User: A tryptophan on one of the target's helices stands out at this site, close to a loop containing a proline. The target is a bacterial DUF2383 domain-containing protein, and the binder is a nanobody.

Target sequence: MFRKLLSILRADIGKDGPVNAKNPLEIVKASYRDLCRLAEQIEDHAQKAPYPHVAQRLKLIAAEKRSIAGLLKDKMLSLGAHPEESKFDIKGGKNHWERIAKDIDDQRALENQFQEYAVLLAEQAPEISDLLERIVADQAHHRESLLDLLARADPQANLS

Starting nanobody: QVQLAESGGGLVQAGGSLRLSCAASGRSLSNGGGGWFRQAPGKERDFVAGIVFSLGRTYYADSVKGRFTITRDNYKNTLYLQMDSLKPEDTAVYYCKGFAYDDSRGAWIAVWGQGTLVTVSS

Co-folded model of the target and the binder:
Amino acid sequence: MFRKLLSILRADIGKDGPVNAKNPLEIVKASYRDLCRLAEQIEDHAQKAPYPHVAQRLKLIAAEKRSIAGLLKDKMLSLGAHPEESKFDIKGGKNHWERIAKDIDDQRALENQFQEYAVLLAEQAPEISDLLERIVADQAHHRESLLDLLARADPQANLS
Amino acid sequence: QVQLAESGGGLVQAGGSLRLSCAASGRSLSNGGGGWFRQAPGKERDFVAGIVFSLGRTYYADSVKGRFTITRDNYKNTLYLQMDSLKPEDTAVYYCKGFAYDDSRGAWIAVWGQGTLVTVSS
Repeated sequence: MFRKLLSILRADIGKDGPVNAKNPLEIVKASYRDLCRLAEQIEDHAQKAPYPHVAQRLKLIAAEKRSIAGLLKDKMLSLGAHPEESKFDIKGGKNHWERIAKDIDDQRALENQFQEYAVLLAEQAPEISDLLERIVADQAHHRESLLDLLARADPQANLS
Repeated sequence: QVQLAESGGGLVQAGGSLRLSCAASGRSLSNGGGGWFRQAPGKERDFVAGIVFSLGRTYYADSVKGRFTITRDNYKNTLYLQMDSLKPEDTAVYYCKGFAYDDSRGAWIAVWGQGTLVTVSS
């Protein structure tokens, strides 16, 4: 296990690009960063939300995502790595509608990416593959909550 | 492209009922949803009722819950708003909204109908 993981890490050092295979540690790091980025984005959108109860719903989603990201943080620590402080490039919108729409798009993209990573790692790192599948399952209701919010939003409202 | 055509507005006495219709033409909204909003004079446009097609779920503003019902005709691509126990404070222009993910634009889009006036007299 440990020697196999080190061999994978060496093979991937210095590689970049979307088609290059990532080693399991780099996938955990990327997945952690992406969850934290989306949590920060949704928290920012909560601060701009049109009503206190909408803001609270978005803050809860962001907090749950940070808690879920904690599973990936724990995996990094077990592999001898540490989370890096990052400034995230978060998406905004001119109003509440646009911000929620982008959150839905990012949620779907994150779910798809984690499923692709889980398939990629199924043989070489099955523990990490299973973790990613669990994470997708743990956050599935976030997309439903965001769709509810999109249905209630006025796409032409400038202040919301 | 999607176009929405509303009908069914008019004058009704308090306690009465109306049914609004919103016919969609053009591309499907099956990957999105629809809803109703209203705008009273001097007020902002407020959410009334909505439906997300993929979830099969409906949503209502607290002020209309139990009195209004949103439904979809699966065959005619039409949304309905059944409005019962109408009150003078329900007087507004009612707008139909459709929303969907537009693959060609890579974005969520929304479209509005022209609005239909509902007047509830006491």

How do they meet?

Model: The nanobody covers that tryptophan, target W97, nearby helical residues, and the loop from A153 to Q156. All structures and changes in binding here are predictions, not measurements. Numbering is sequential along each chain, with no antibody scheme. The reference is the best design so far, initially the starting nanobody.

User: Binder Y59 in CDR2 rests against target D148, and F99 in CDR3 against target W97, L150 and A151. Would Y59R with F99I strengthen the grip?

Model: No, the predicted grip is far weaker, so the reference stays. No reliable binding mode emerges. Both substitutions remove an aromatic ring, but their effects cannot be separated.

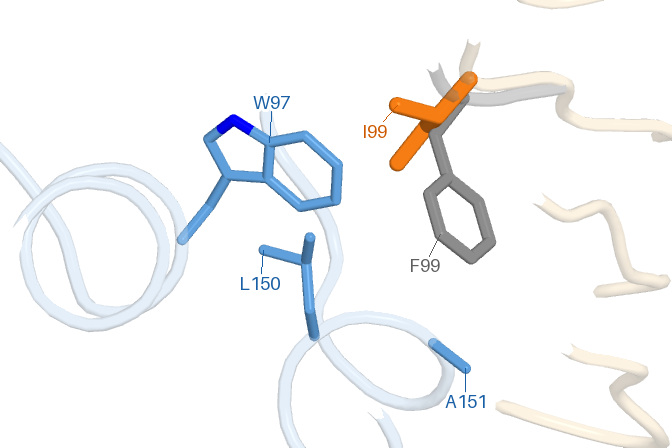
F99I overlaid near target W97, L150 and A151, with the old side chain gray, the new one orange and target residues blue. Here and below, any dashes link polar atoms that lie close in one sampled model; the text goes by what most predictions agree on, which may be fewer bonds.

User: Binder A110 in CDR3 touches target W97 and P155. Does A110F make a better or a worse binder?

Model: A better one in the prediction, and it becomes the reference. F110 keeps both partners and reaches target Q156, although binder K97 and F99 lose touch with target W97. The ring probably covers loop surface that alanine is too small to reach.

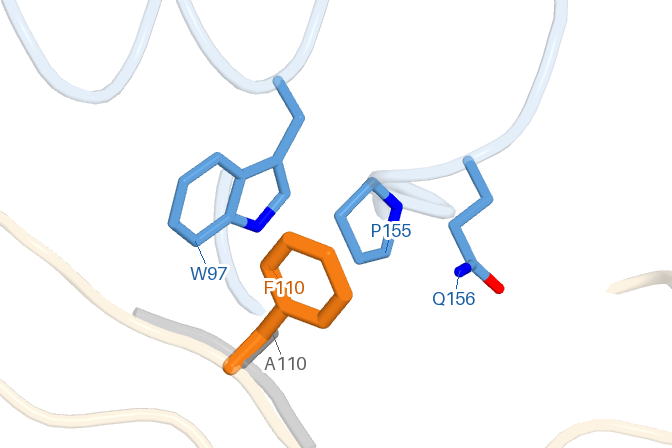
A110F beside target W97, P155 and Q156.

User: Binder F99 now contacts target L150 and A151. Does F99Y impair binding?

Model: Yes, predicted binding is severely impaired, and the reference keeps F99. Tyrosine touches the same residues, so the contacts do not explain the loss.

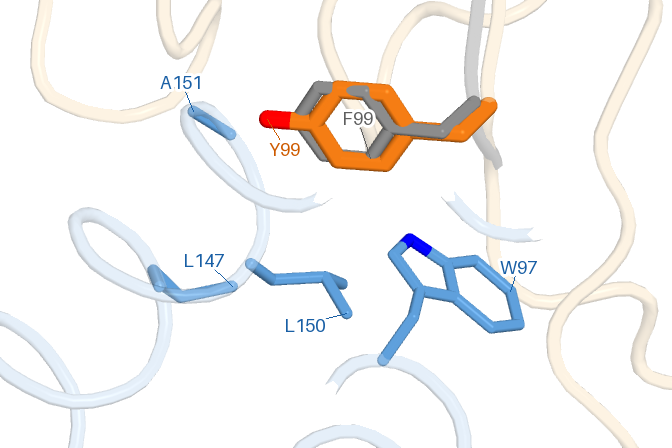
F99Y with target W97, L147, L150 and A151.

User: How would Y59L, replacing the binder ring against target D148, change engagement?

Model: It strengthens predicted engagement and joins the reference. L59 touches both D148 and R152 of the target. Binder R57 gains a salt bridge to D148, and the backbone of binder Y60 hydrogen-bonds to R152. The smaller side chain may let these neighbours settle closer.

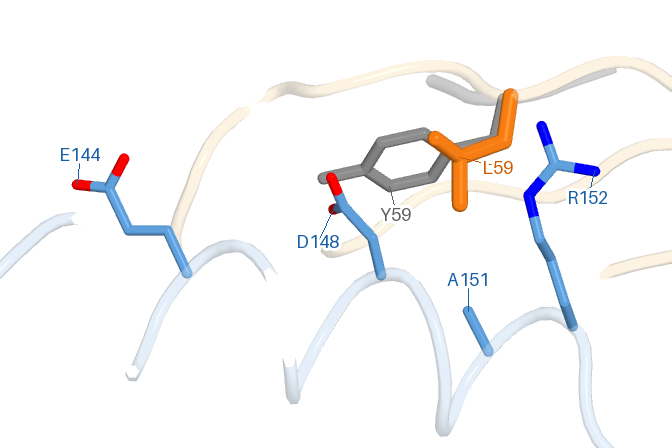
Y59L with target E144, D148, A151 and R152.

User: Binder F110 lies against target W97, P155 and Q156. Is the F110M variant a stronger binder than the reference?

Model: No, it is predicted to be weaker, so F110 stays. Methionine retains W97 and P155 but misses Q156, and binder W112 loses its hydrogen bond to that glutamine. A flexible chain seems to support this loop less well than a flat ring.

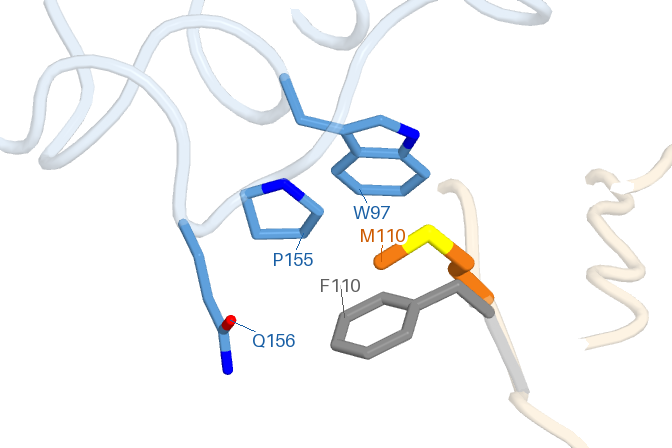
F110M beside target W97, P155 and Q156.

User: Tag F110Y, at that same binder position against target W97, P155 and Q156, as better, worse or a tie.

Model: A predicted tie, leaving the reference unchanged. Tyrosine keeps the same partners, which suggests that the ring does the work and the hydroxyl adds little.

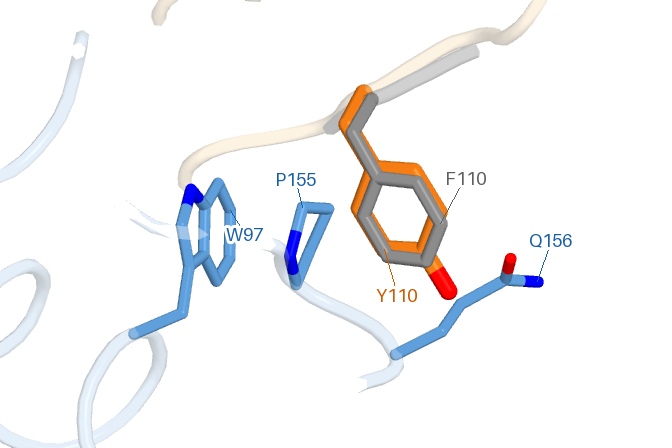
F110Y beside target W97, P155 and Q156.

User: Binder G34 in CDR1 has no lasting contact with the target, while F99 touches target L150 and A151. Would G34A with F99Y strengthen the grip?

Model: Yes, predicted binding strengthens, and both substitutions enter the reference. Y99 also reaches target W97, while binder L59 lets go of target R152. A34 still makes no lasting contact. Alanine restricts the backbone more than glycine and might help seat the tyrosine. That is uncertain, because G34A is not tested alone and Y59L has also arrived since F99Y fared poorly.

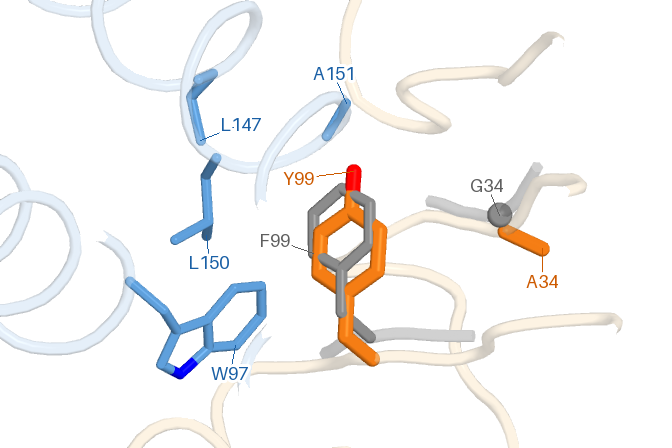
F99Y and G34A, with target W97, L147, L150 and A151.

User: In this reference, binder F110 touches target P155 and Q156. Does F110R make the binder better or worse?

Model: Much worse in the prediction, so F110 remains. The variant finds no dependable placement. A flexible, charged side chain is probably a poor replacement for a ring lying against proline.

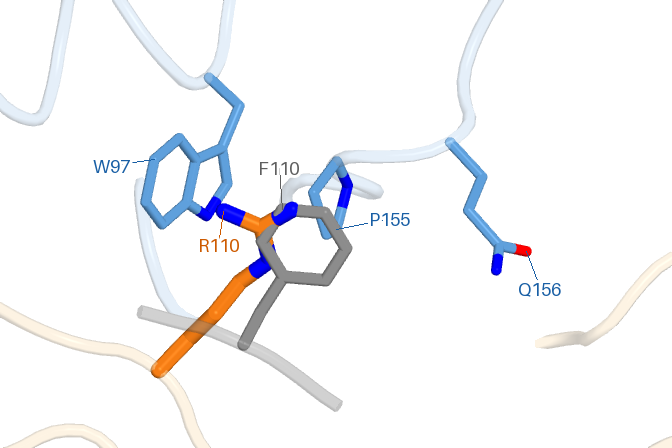
F110R with target W97, P155 and Q156.

User: Binder L59 touches target D148. Binder W108 in CDR3 sits against target A101, I104, L147 and L150 and hydrogen-bonds to D105. Does L59R with W108F impair binding?

Model: Yes, predicted binding drops sharply, and neither is kept. The nanobody is modelled elsewhere, with R59 forming a salt bridge to target E133 and F108 against target I27, L120, L121 and Q124. Phenylalanine cannot donate tryptophan's side-chain hydrogen bond, which may matter, but L59R could also be responsible.

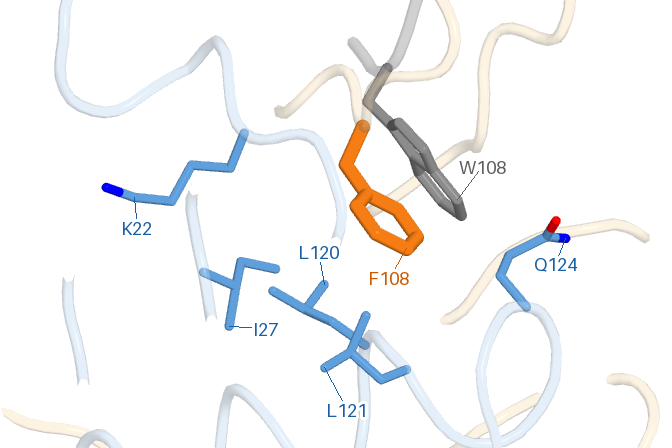
W108F in an overlay with target K22, I27, L120, L121 and Q124.

User: Binder S54 in CDR2 only grazes target L147. Binder K97 in CDR3 touches target W97 and P155 and hydrogen-bonds to the backbone of L150, A151 and A153. How would S54N with K97I change engagement?

Model: It greatly weakens predicted engagement, and the reference stands. No convincing complex forms. Lysine's amino group suits the backbone carbonyls exposed where a helix ends, and isoleucine cannot bond to them. That makes K97I the likelier cause, though S54N is not excluded.

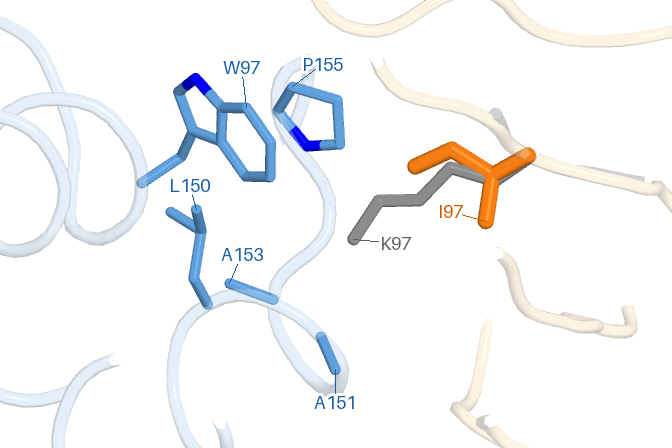
K97I overlaid near target W97, L150, A151, A153 and P155.

User: In CDR2, binder L55 contacts target E144 and L147, and L59 contacts D148. Is the variant with L55I and L59Y stronger than the reference?

Model: No, it is predicted to be far weaker and is dropped. The nanobody shifts: I55 merely brushes target A122, while Y59 meets target A118, V119 and E133 and hydrogen-bonds to S129. The R57 salt bridge to target D148, the Y60 bond to R152 and the W108 contact with I104 disappear. Isoleucine's branching near the backbone may fit poorly, but L59Y also undoes an earlier gain, so neither takes sole blame.

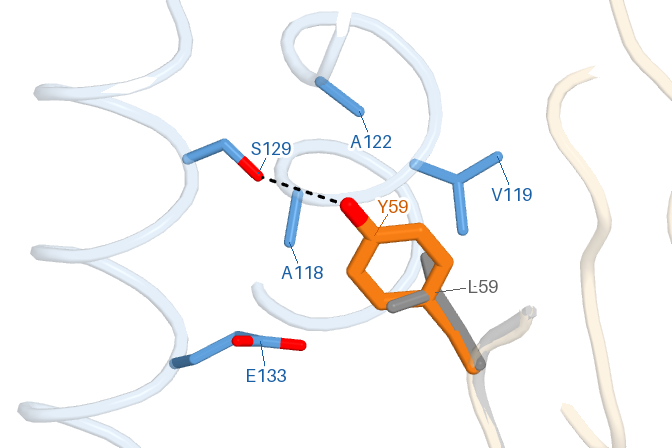
L59Y in an overlay with target A118, V119, A122, S129 and E133.

User: Binder V52 in CDR2 rests on target L147. Tag V52R as better, worse or a tie.

Model: Worse, by a large predicted margin, so V52 stays. The binder moves, and R52 finds no stable partner. Binder L55 leaves target E144 and L147, and R57 loses its salt bridge to E144. A long, charged residue probably cannot fit where valine meets leucine.

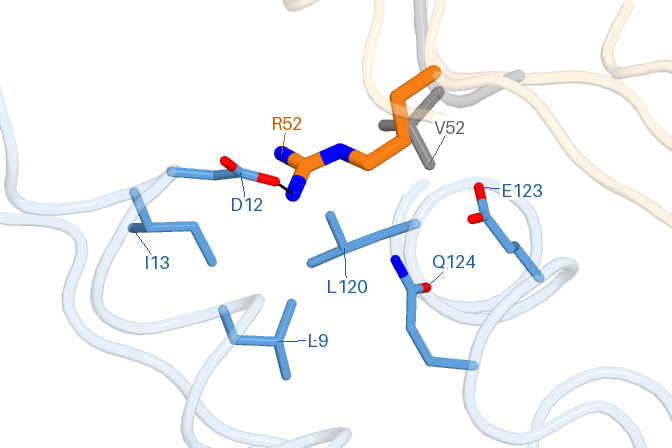
V52R in an overlay with target L9, D12, I13, L120, E123 and Q124.

User: Would W108N strengthen the grip, replacing the binder tryptophan that covers target A101, I104, L147 and L150 and bonds to D105?

Model: No, the predicted grip weakens drastically, and W108 is retained. The variant has no well-defined position on the target. Asparagine can donate a hydrogen bond, but it is probably too small and polar to cover this hydrophobic patch.

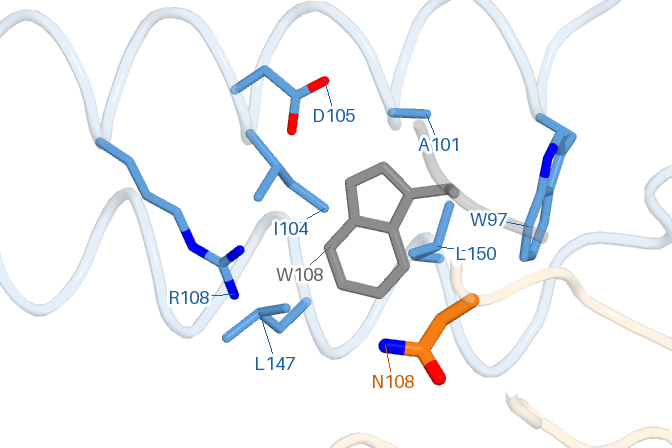
W108N overlaid near target A101, I104, D105, L147 and L150.

User: Binder Y99 touches target W97, L150 and A151. Does Y99I give a better or a worse binder?

Model: A worse one in the prediction, so Y99 stays. Isoleucine keeps L150 and A151 but misses target W97. Binder K97 also loses target W97, and W112 loses packing against Q156, although L59 regains R152. In this background, tyrosine's longer reach seems useful.

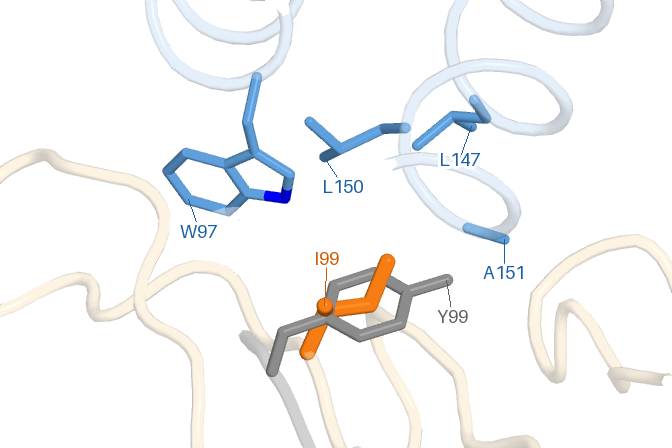
Y99I with target W97, L147, L150 and A151.

User: Binder Y101 in CDR3 makes only glancing contact with target D105 and R108. Does Y101R impair binding?

Model: No, predicted binding is about the same, and the reference is unchanged. R101 forms a salt bridge with target D105 but sits near the positive target R108, and binder W108 loses contact with target L147. The gain and the costs may cancel.

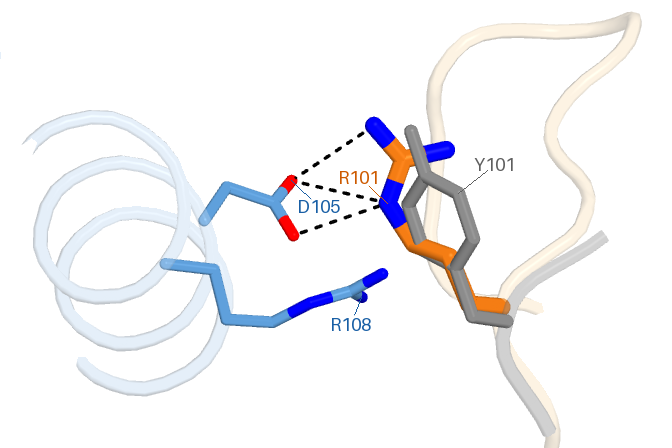
Y101R beside target D105 and R108.

User: Which design is best overall?

Model: The one carrying G34A, Y59L, F99Y and A110F, predicted to bind far better than the start, with a confidently modelled interface.

Final sequence: QVQLAESGGGLVQAGGSLRLSCAASGRSLSNGGAGWFRQAPGKERDFVAGIVFSLGRTLYADSVKGRFTITRDNYKNTLYLQMDSLKPEDTAVYYCKGYAYDDSRGAWIFVWGQGTLVTVSS

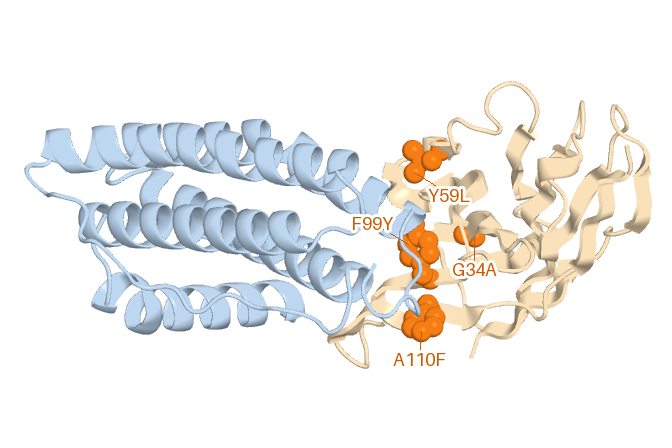
The final complex, with the target pale blue, the binder pale orange and side chains that differ from the start as orange spheres.

User: What does this target want from a binder?

Model: The predictions favor tryptophan at binder position 108, covering the hydrophobic patch between helices and bonding to target D105, and lysine at 97, bonding to the backbone around target A151. Position 110 suits phenylalanine or tyrosine against target P155 and Q156. Tyrosine at 99 is favored alongside A34 and L59, but not in the earlier design lacking both.

In CDR2, the favored design has compact hydrophobic residues, V52 and L55 on target L147 and L59 by D148, with R57 pairing with target E144 and D148. Its framework contributes too, though no substitution tests it: F37 and F47 lie against target R152, R45 pairs with D154, and W112 holds Q156.

The predictions argue against arginine at 52 or 110, methionine at 110, isoleucine at 99, a small polar residue at 108 and, less certainly, replacing K97. A new salt bridge beside a like charge, as at 101, brings no predicted gain.